The starting design is a 77-residue helical minibinder that rests mainly through its fourth helix on a ribosomal protein S18 acetylase RimI-like enzyme from Micromonosporaceae. All complexes are modeled, and every binding outcome is a prediction drawn from them, not a measurement.

Target sequence: MQVIEYAESAHAVGVSAVLGSLGWEQRYIDGQLGAVARLAFSSDGCVYVATMDGHVVGYVAAVLARWNMLGQIHGLAVDPGARRGGVARALVTAAEERLRSYGARGVHVDTPVDNLLGRGFYEAIGFTQDYIMSRYYADDLDGVTYVRFY

Starting design: REREDRERFRRFARERGLEDELERVRRGLAEVLGVPSAEEISDAALAAAFRSDPEARHVVYRNFGQRGADEFLELLR

This is the structural model for those sequences.
């Protein structure tokens, strides 16, 4: 398993396939690929992919917020067939290294309150639950923030 | 109208001991929303920002804390 910088021409189809394997509708996949492309070119952003035998099995997109110098994991997804290989942890590590090189004080990530698998993952790798934002994702779906300070 | 909005925010902060936090929120929102001064942000612009820019919500939560942020956002409804 390798973690490398995202290149749209080489990896966009693979990232799309990972999101599709997680049940995302195409319109939301298209929107996410647009955000990924913008973050990959941003001087405050970064995007990495994880590959196995040349196939994309996961990605992470992150960005530094200049107003408080805290990074944000904008997106993180791993193909279900590759979950137990430490892929998500490796992706987060790569994003955090880049954010620290930008001067980040720490990093946060938001997830739906009912995403128990994702919440458990962030807790297991050392993030701490922070605040809950009412109706962050939908009228009936709150978001919870997890944070790690450096 | 804009003066009343500014006094409403100051009153909110004073009642809760959040005056320093309000100043940080104003600066953060100005940067997130790309405006010259946080004191010129209208209620309509704030409401629009919270619907279209998740970072504005983080500015409020990070500075006011959970309860202060929840109350401030309810004030804007």
């Amino acid at each position: 398993m390798q973690v490398i910088e995202y290149a749209e021409s080489a990896h966009a189809v693979g990232v799309s396939a990972v999101l599709g394997s997680l049940g995302w509708e195409q319109r939301y996949i298209d929107g996410q690929l647009g955000a990924v492309a913008r973050l990959a070119f941003s001087s405050d952003g970064c995007v990495y992919v994880a590959t196995m035998d040349g196939h994309v099995v996961g990605y992470v997109a992150a960005v530094l917020a200049r107003w408080n110098m805290l990074g944000q994991i904008h997106g993180l997804a791993v193909d279900p067939g590759a979950r137990r290989g430490g892929v998500a942890r490796a992706l987060v590590t790569a994003a955090e290294e880049r954010l620290r090189s930008y001067g980040a004080r720490g990093v946060h990530v938001d997830t739906p309150v009912d995403n128990l698998l994702g919440r458990g993952f962030y807790e297991a790798i050392g993030f701490t639950q922070d605040y809950i934002m009412s109706r962050y994702y939908a009228d009936d779906l709150d978001g919870v923030t997890y944070v790690r300070f450096y | 109208r804009e003066r009343e909005d500014r006094e409403r925010f100051r009153r909110f902060a004073r009642e809760r001991g959040l005056e320093d936090e309000l100043e940080r929120v104003r600066r953060g929102l100005a940067e997130v929303l790309g405006v010259p001064s946080a004191e010129e942000i209208s209620d309509a612009a704030l409401a629009a920002a919270f619907r279209s820019d998740p970072e504005a919500r983080h500015v409020v939560y990070r500075n006011f804390g959970q309860r202060g942020a929840d109350e401030f956002l309810e004030l804007l409804r």

Binder residues E31 and V32 on helix 2 join E55, V59 and R62 on helix 4 around the target's loop residue W67. H58, Y61, R62 and Q66 cover the target strand from D130 to S134, while P54 and R57 lie against Y136 in the loop beyond. Mutations are always in the binder, and each variant is compared with the template, the best design so far.

The variant carrying H58M and V59W is far inferior by the score, and no reliable pose emerges. H58 packs against the target's H108, Y131 and M133 and hydrogen-bonds to D110 and Y131. Methionine cannot reproduce those bonds, and tryptophan may be too bulky where V59 meets W67.

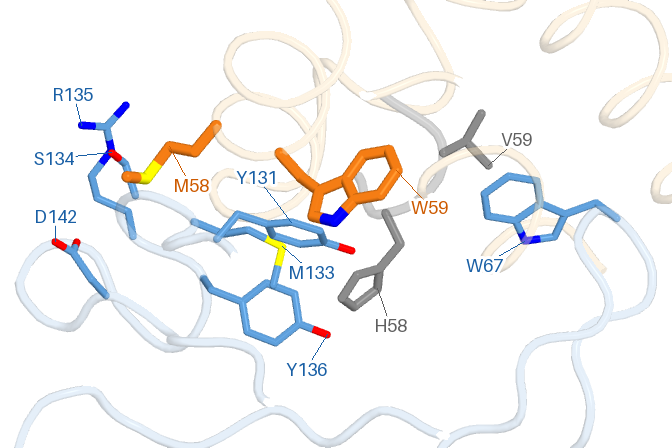
H58M and V59W overlaid on the template's pose near target W67, Y131 and M133, with old side chains gray, new ones orange and target residues blue. Dashes in these pictures mark polar contacts in a single prediction; the description keeps to bonds found in a majority of the models.

V32T with E55I is also far inferior, leaving the binder's placement uncertain. Both original residues touch the target's W67. Threonine brings a hydroxyl into a nonpolar contact, and isoleucine cannot accept the hydrogen bond that E55 does, so either could disturb the hold on the indole ring.

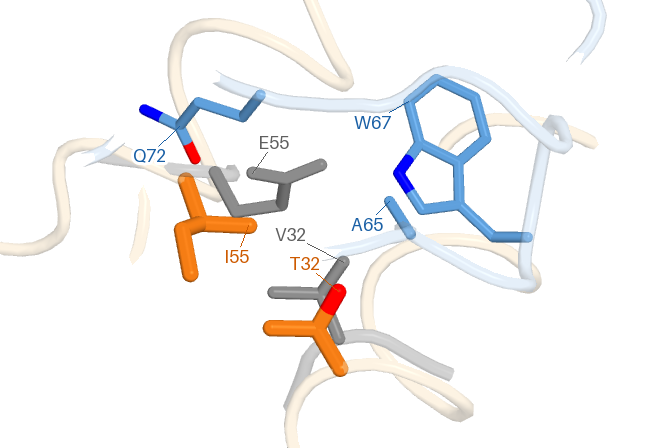
E55I and V32T with target A65, W67 and Q72.

Combining E31R, P54A, H58Q and V59I gives a far inferior design with no dependable pose. Positions 31 and 59 border the target's W67, and P54 rests on Y136. Glutamine can hydrogen-bond but lacks the flat ring that H58 sets among H108, Y131 and M133, one possible cause among several.

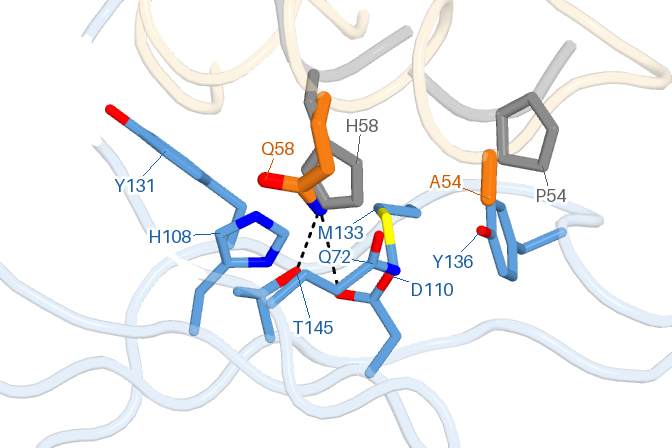
H58Q and P54A with target H108, D110, Y131, M133 and Y136.

By the score, the set E55F, R62H, Q66I and R77D is far inferior, and its docking is unresolved. R77D removes a like-charge pairing with the target's R135. Any benefit is probably outweighed by giving up E55's bond to W67, R62's salt bridge to D130 and Q66's bond to the I132 backbone.

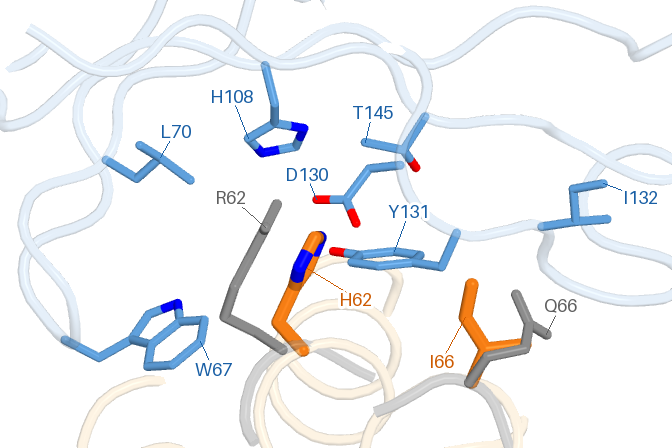
R62H and Q66I overlaid on the template's pose near target W67, D130, Y131 and I132.

E31R, E55V, R62L and R77K together prove far inferior, again without a credible pose. Valine and leucine offer nonpolar surface to the target's W67 but cannot replace the polar bonds of E55 and R62. Lysine keeps a positive charge at the position nearest R135.

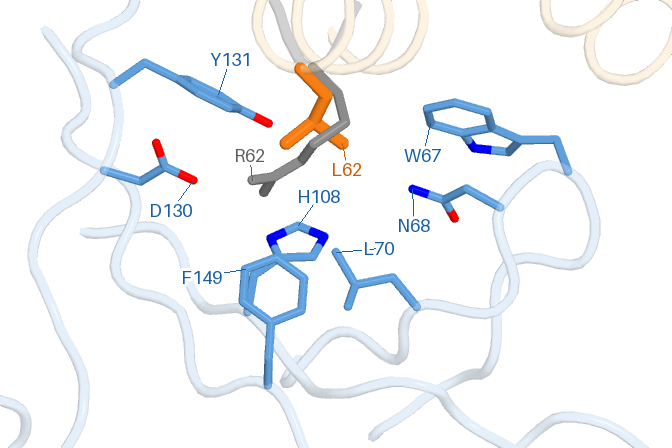
R62L overlaid on the template's pose near target W67, D130 and Y131.

The pair R62D and Q66M is far inferior by the score and finds no definite placement. Aspartate puts a negative charge where R62 pairs with the target's D130, which would favor repulsion. Methionine might pack on Y131 as Q66 does, but has no amide to bond with the I132 backbone.

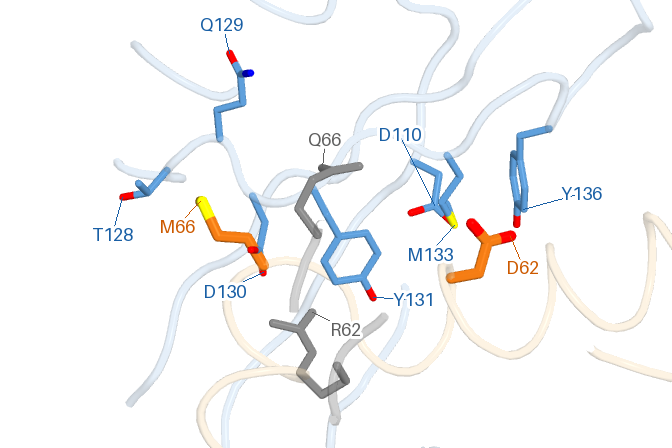
R62D and Q66M overlaid on the template's pose near target D130, Y131 and M133.

With E31V and Y61R, the design is far inferior and cannot be positioned with confidence. Y61 lies on the target's Y131 and M133, a surface likely to suit an aromatic ring better than a charged, flexible chain. The effect of valine beside W67 cannot be separated out.

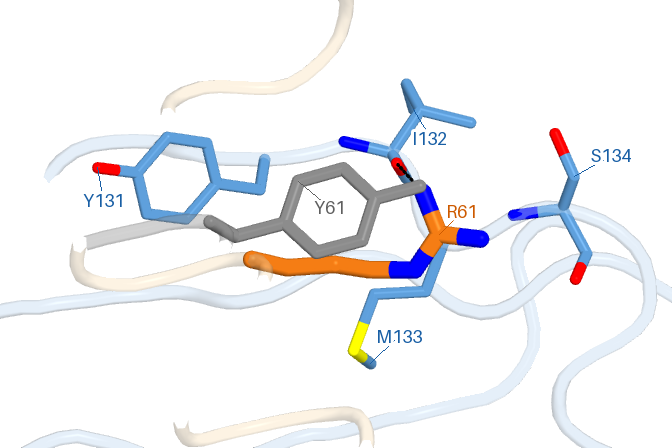
Y61R with target Y131, I132, M133 and S134.

H58Y plus Y61F is far inferior, with no trustworthy pose, although both positions keep a ring. Tyrosine is larger than histidine and may not fit the bonding geometry of the target's D110 and Y131. Y61F removes only a hydroxyl, making position 58 the likelier cause, though this is unproven.

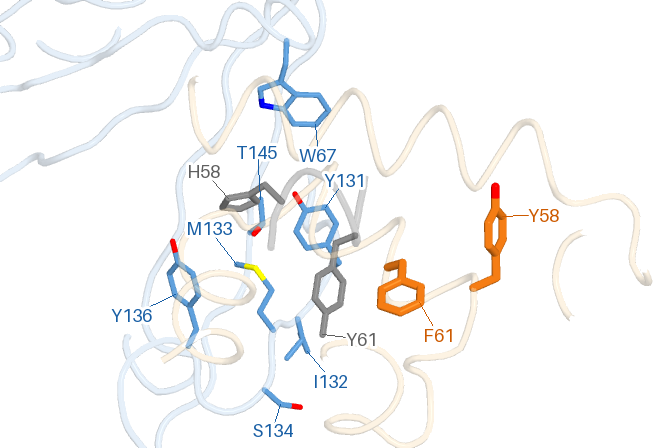
H58Y and Y61F overlaid on the template's pose near target Y131, M133 and Y136.

A variant with R57M, V59L, Y61M and R62W is far inferior by the score, and its binding mode is undetermined. Helix 4 becomes more hydrophobic, but lacks the arginines that bond to the target's S134 backbone and D130. Added nonpolar surface does not appear to compensate.

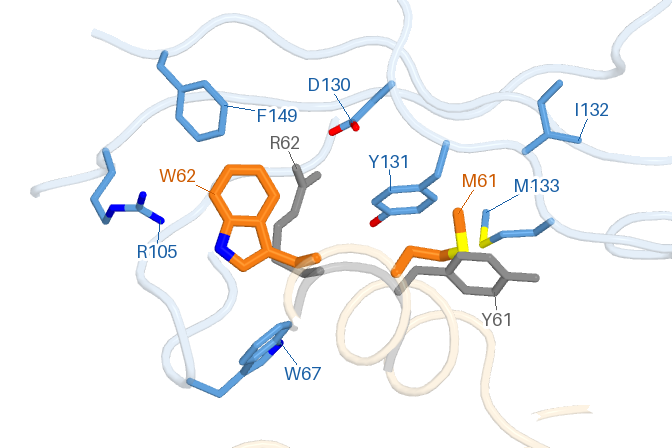
R62W and Y61M overlaid on the template's pose near target W67, D130, Y131 and M133.

E31D, E55I, R57K and R62K yield a far inferior design that settles into no clear pose. Apart from E55I, which again removes the bond to the target's W67, these mutations preserve charge. Lysine also lacks the flat guanidinium group that may help R62 pack against W67 and Y131.

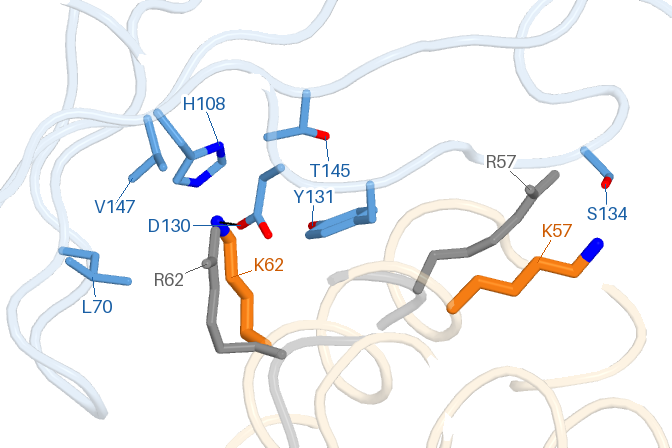
R62K and R57K with target D130, Y131 and S134.

The variant with E31I and D70N is superior by the score and becomes the template. I31 packs on the target's R66 as well as W67. On helix 5, D70 only grazes I132, whereas N70 packs on S134 and hydrogen-bonds to the backbone of both I132 and S134. An amide can donate as well as accept hydrogen bonds, which plausibly suits this stretch of strand. Elsewhere, binder E74 gains a salt bridge to R135 and R77 packs against that residue, while R57 loses its bond to S134. The gain belongs to the two mutations jointly.

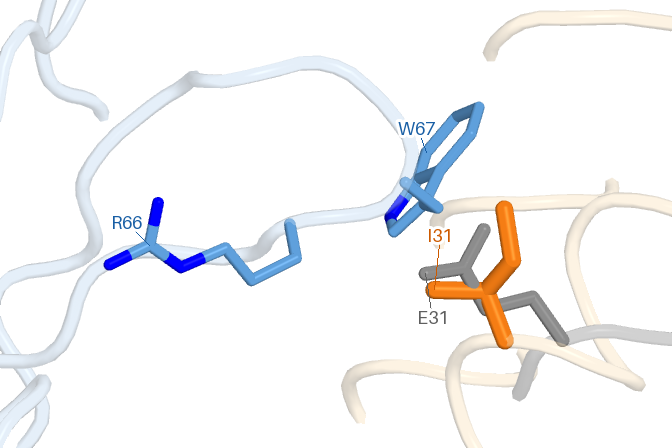
E31I with target R66 and W67.

On this template, E55W with E74Y is far inferior. E55 packs on the target's A65 and W67, but W55 leaves W67 and lies against V63, A65 and Q72. Y74 makes no lasting contact, so the salt bridge to R135 disappears. R62 also loses a hydrogen bond to Y131, and N70 trades packing on S134 for another hydrogen bond to it. The new tryptophan contacts seem a poor exchange for those lost.

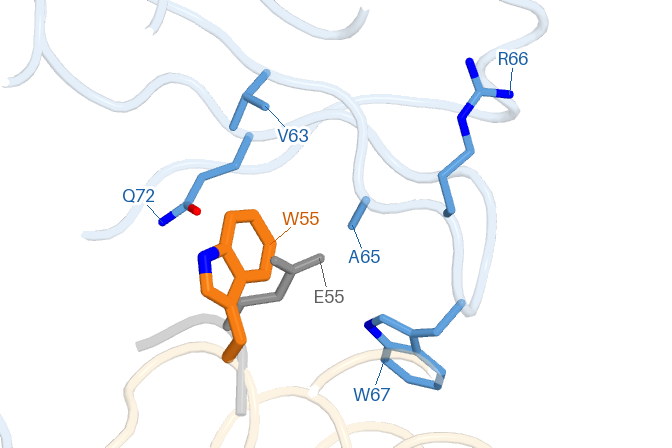
E55W with target V63, A65, W67 and Q72.

V32Y, Q66M, E74D and R77K in combination are far inferior by the score, with no convincing pose. Tyrosine may crowd the target's W67, methionine again forfeits the bond to the I132 backbone, and aspartate may be too short to reach R135. Lysine replaces an arginine that touches R135 and bonds to the S134 backbone.

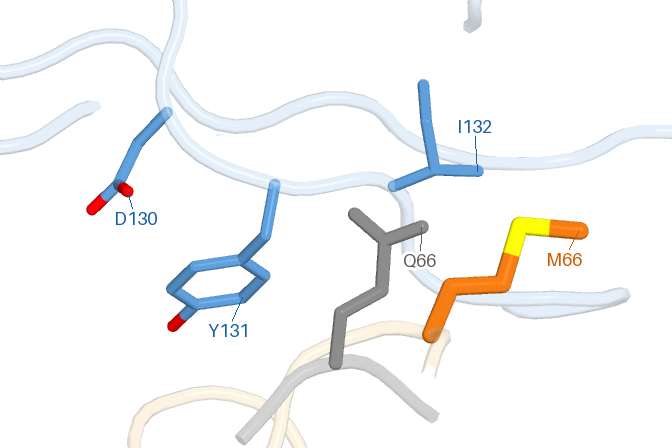
Q66M with target D130, Y131 and I132.

G28Q paired with A45L is superior, and both mutations enter the template. G28 scarcely reaches the target's W67, whereas Q28 packs against it from helix 2. L45, on helix 3, stays out of steady contact, like the alanine before it. N70 swaps packing on S134 for a further hydrogen bond, L73 comes to rest on S134, and I31 loses touch with R66. Fuller coverage of W67 is a plausible explanation, though a steadier binder fold could also contribute.

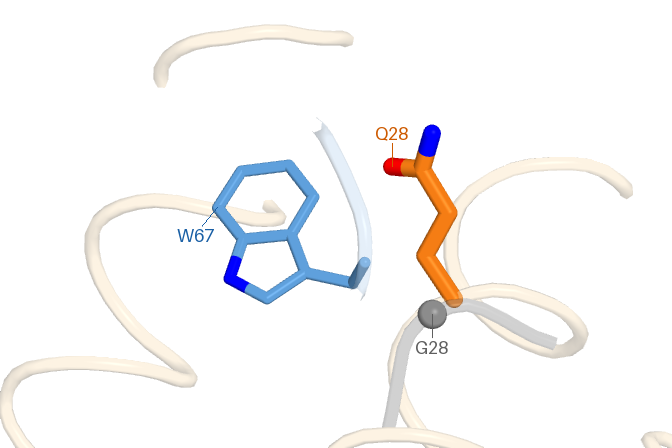
G28Q with target W67.

The set E4R, R26L, R57K and G68S is superior by the score and is carried forward. K57 packs on the target's Y136 just as R57 does, and the other mutated positions have no persistent target contact before or after. I31 regains R66 and N70 packs on S134 again, while L73 leaves it. These small shifts do not clearly explain the improvement.

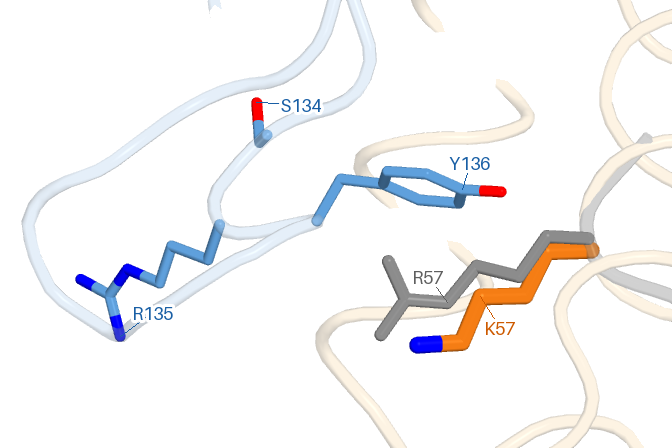
R57K with target S134, R135 and Y136.

V59F with R62N is far inferior, and the model no longer places the binder reliably. Phenylalanine may overfill the space beside the target's W67. Asparagine is short and neutral, so it cannot form R62's salt bridge to D130 and is unlikely to span W67 and Y131.

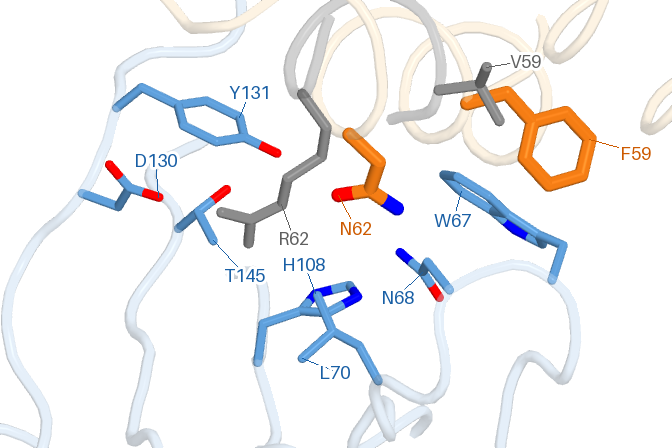
R62N and V59F overlaid with target W67, D130 and Y131.

The best design overall carries E4R, R26L, G28Q, E31I, A45L, R57K, G68S and D70N. It is far superior to the starting design by the score, and its interface is predicted with confidence.

Final design: RERRDRERFRRFARERGLEDELERVLRQLAIVLGVPSAEEISDALLAAAFRSDPEAKHVVYRNFGQRSANEFLELLR

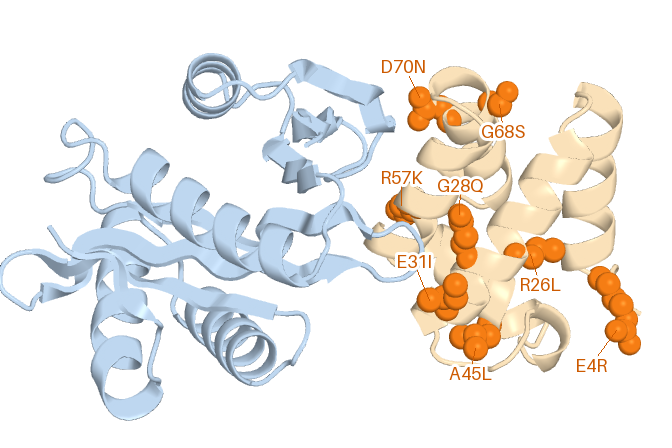
The final complex, with the target pale blue, the binder pale orange and side chains that differ from the start as orange spheres.

The predictions favor a binder that surrounds the target's W67 and makes well-placed polar bonds along the D130 to S134 strand. Around W67, they favor glutamine at binder position 28, isoleucine at 31, compact valines at 32 and 59, and a hydrogen-bonding glutamate at 55. At the center, they favor H58 bonded to D110 and Y131, the Y61 ring on Y131 and M133, and R62 paired with D130. Helix 5 is best served by amides at 66 and 70 facing the strand's backbone and a glutamate at 74 opposite R135. P54 covers Y136, together with either arginine or lysine at 57.

The predictions disfavor bulky aromatics at 32, 55 and 59, and replacing the bonding side chains at 55, 58, 62 and 66, particularly with nonpolar ones. Every variant combines mutations, so these preferences are inferred from patterns. The improved designs all leave the center of helix 4 intact, and their new contacts lie at its flanks.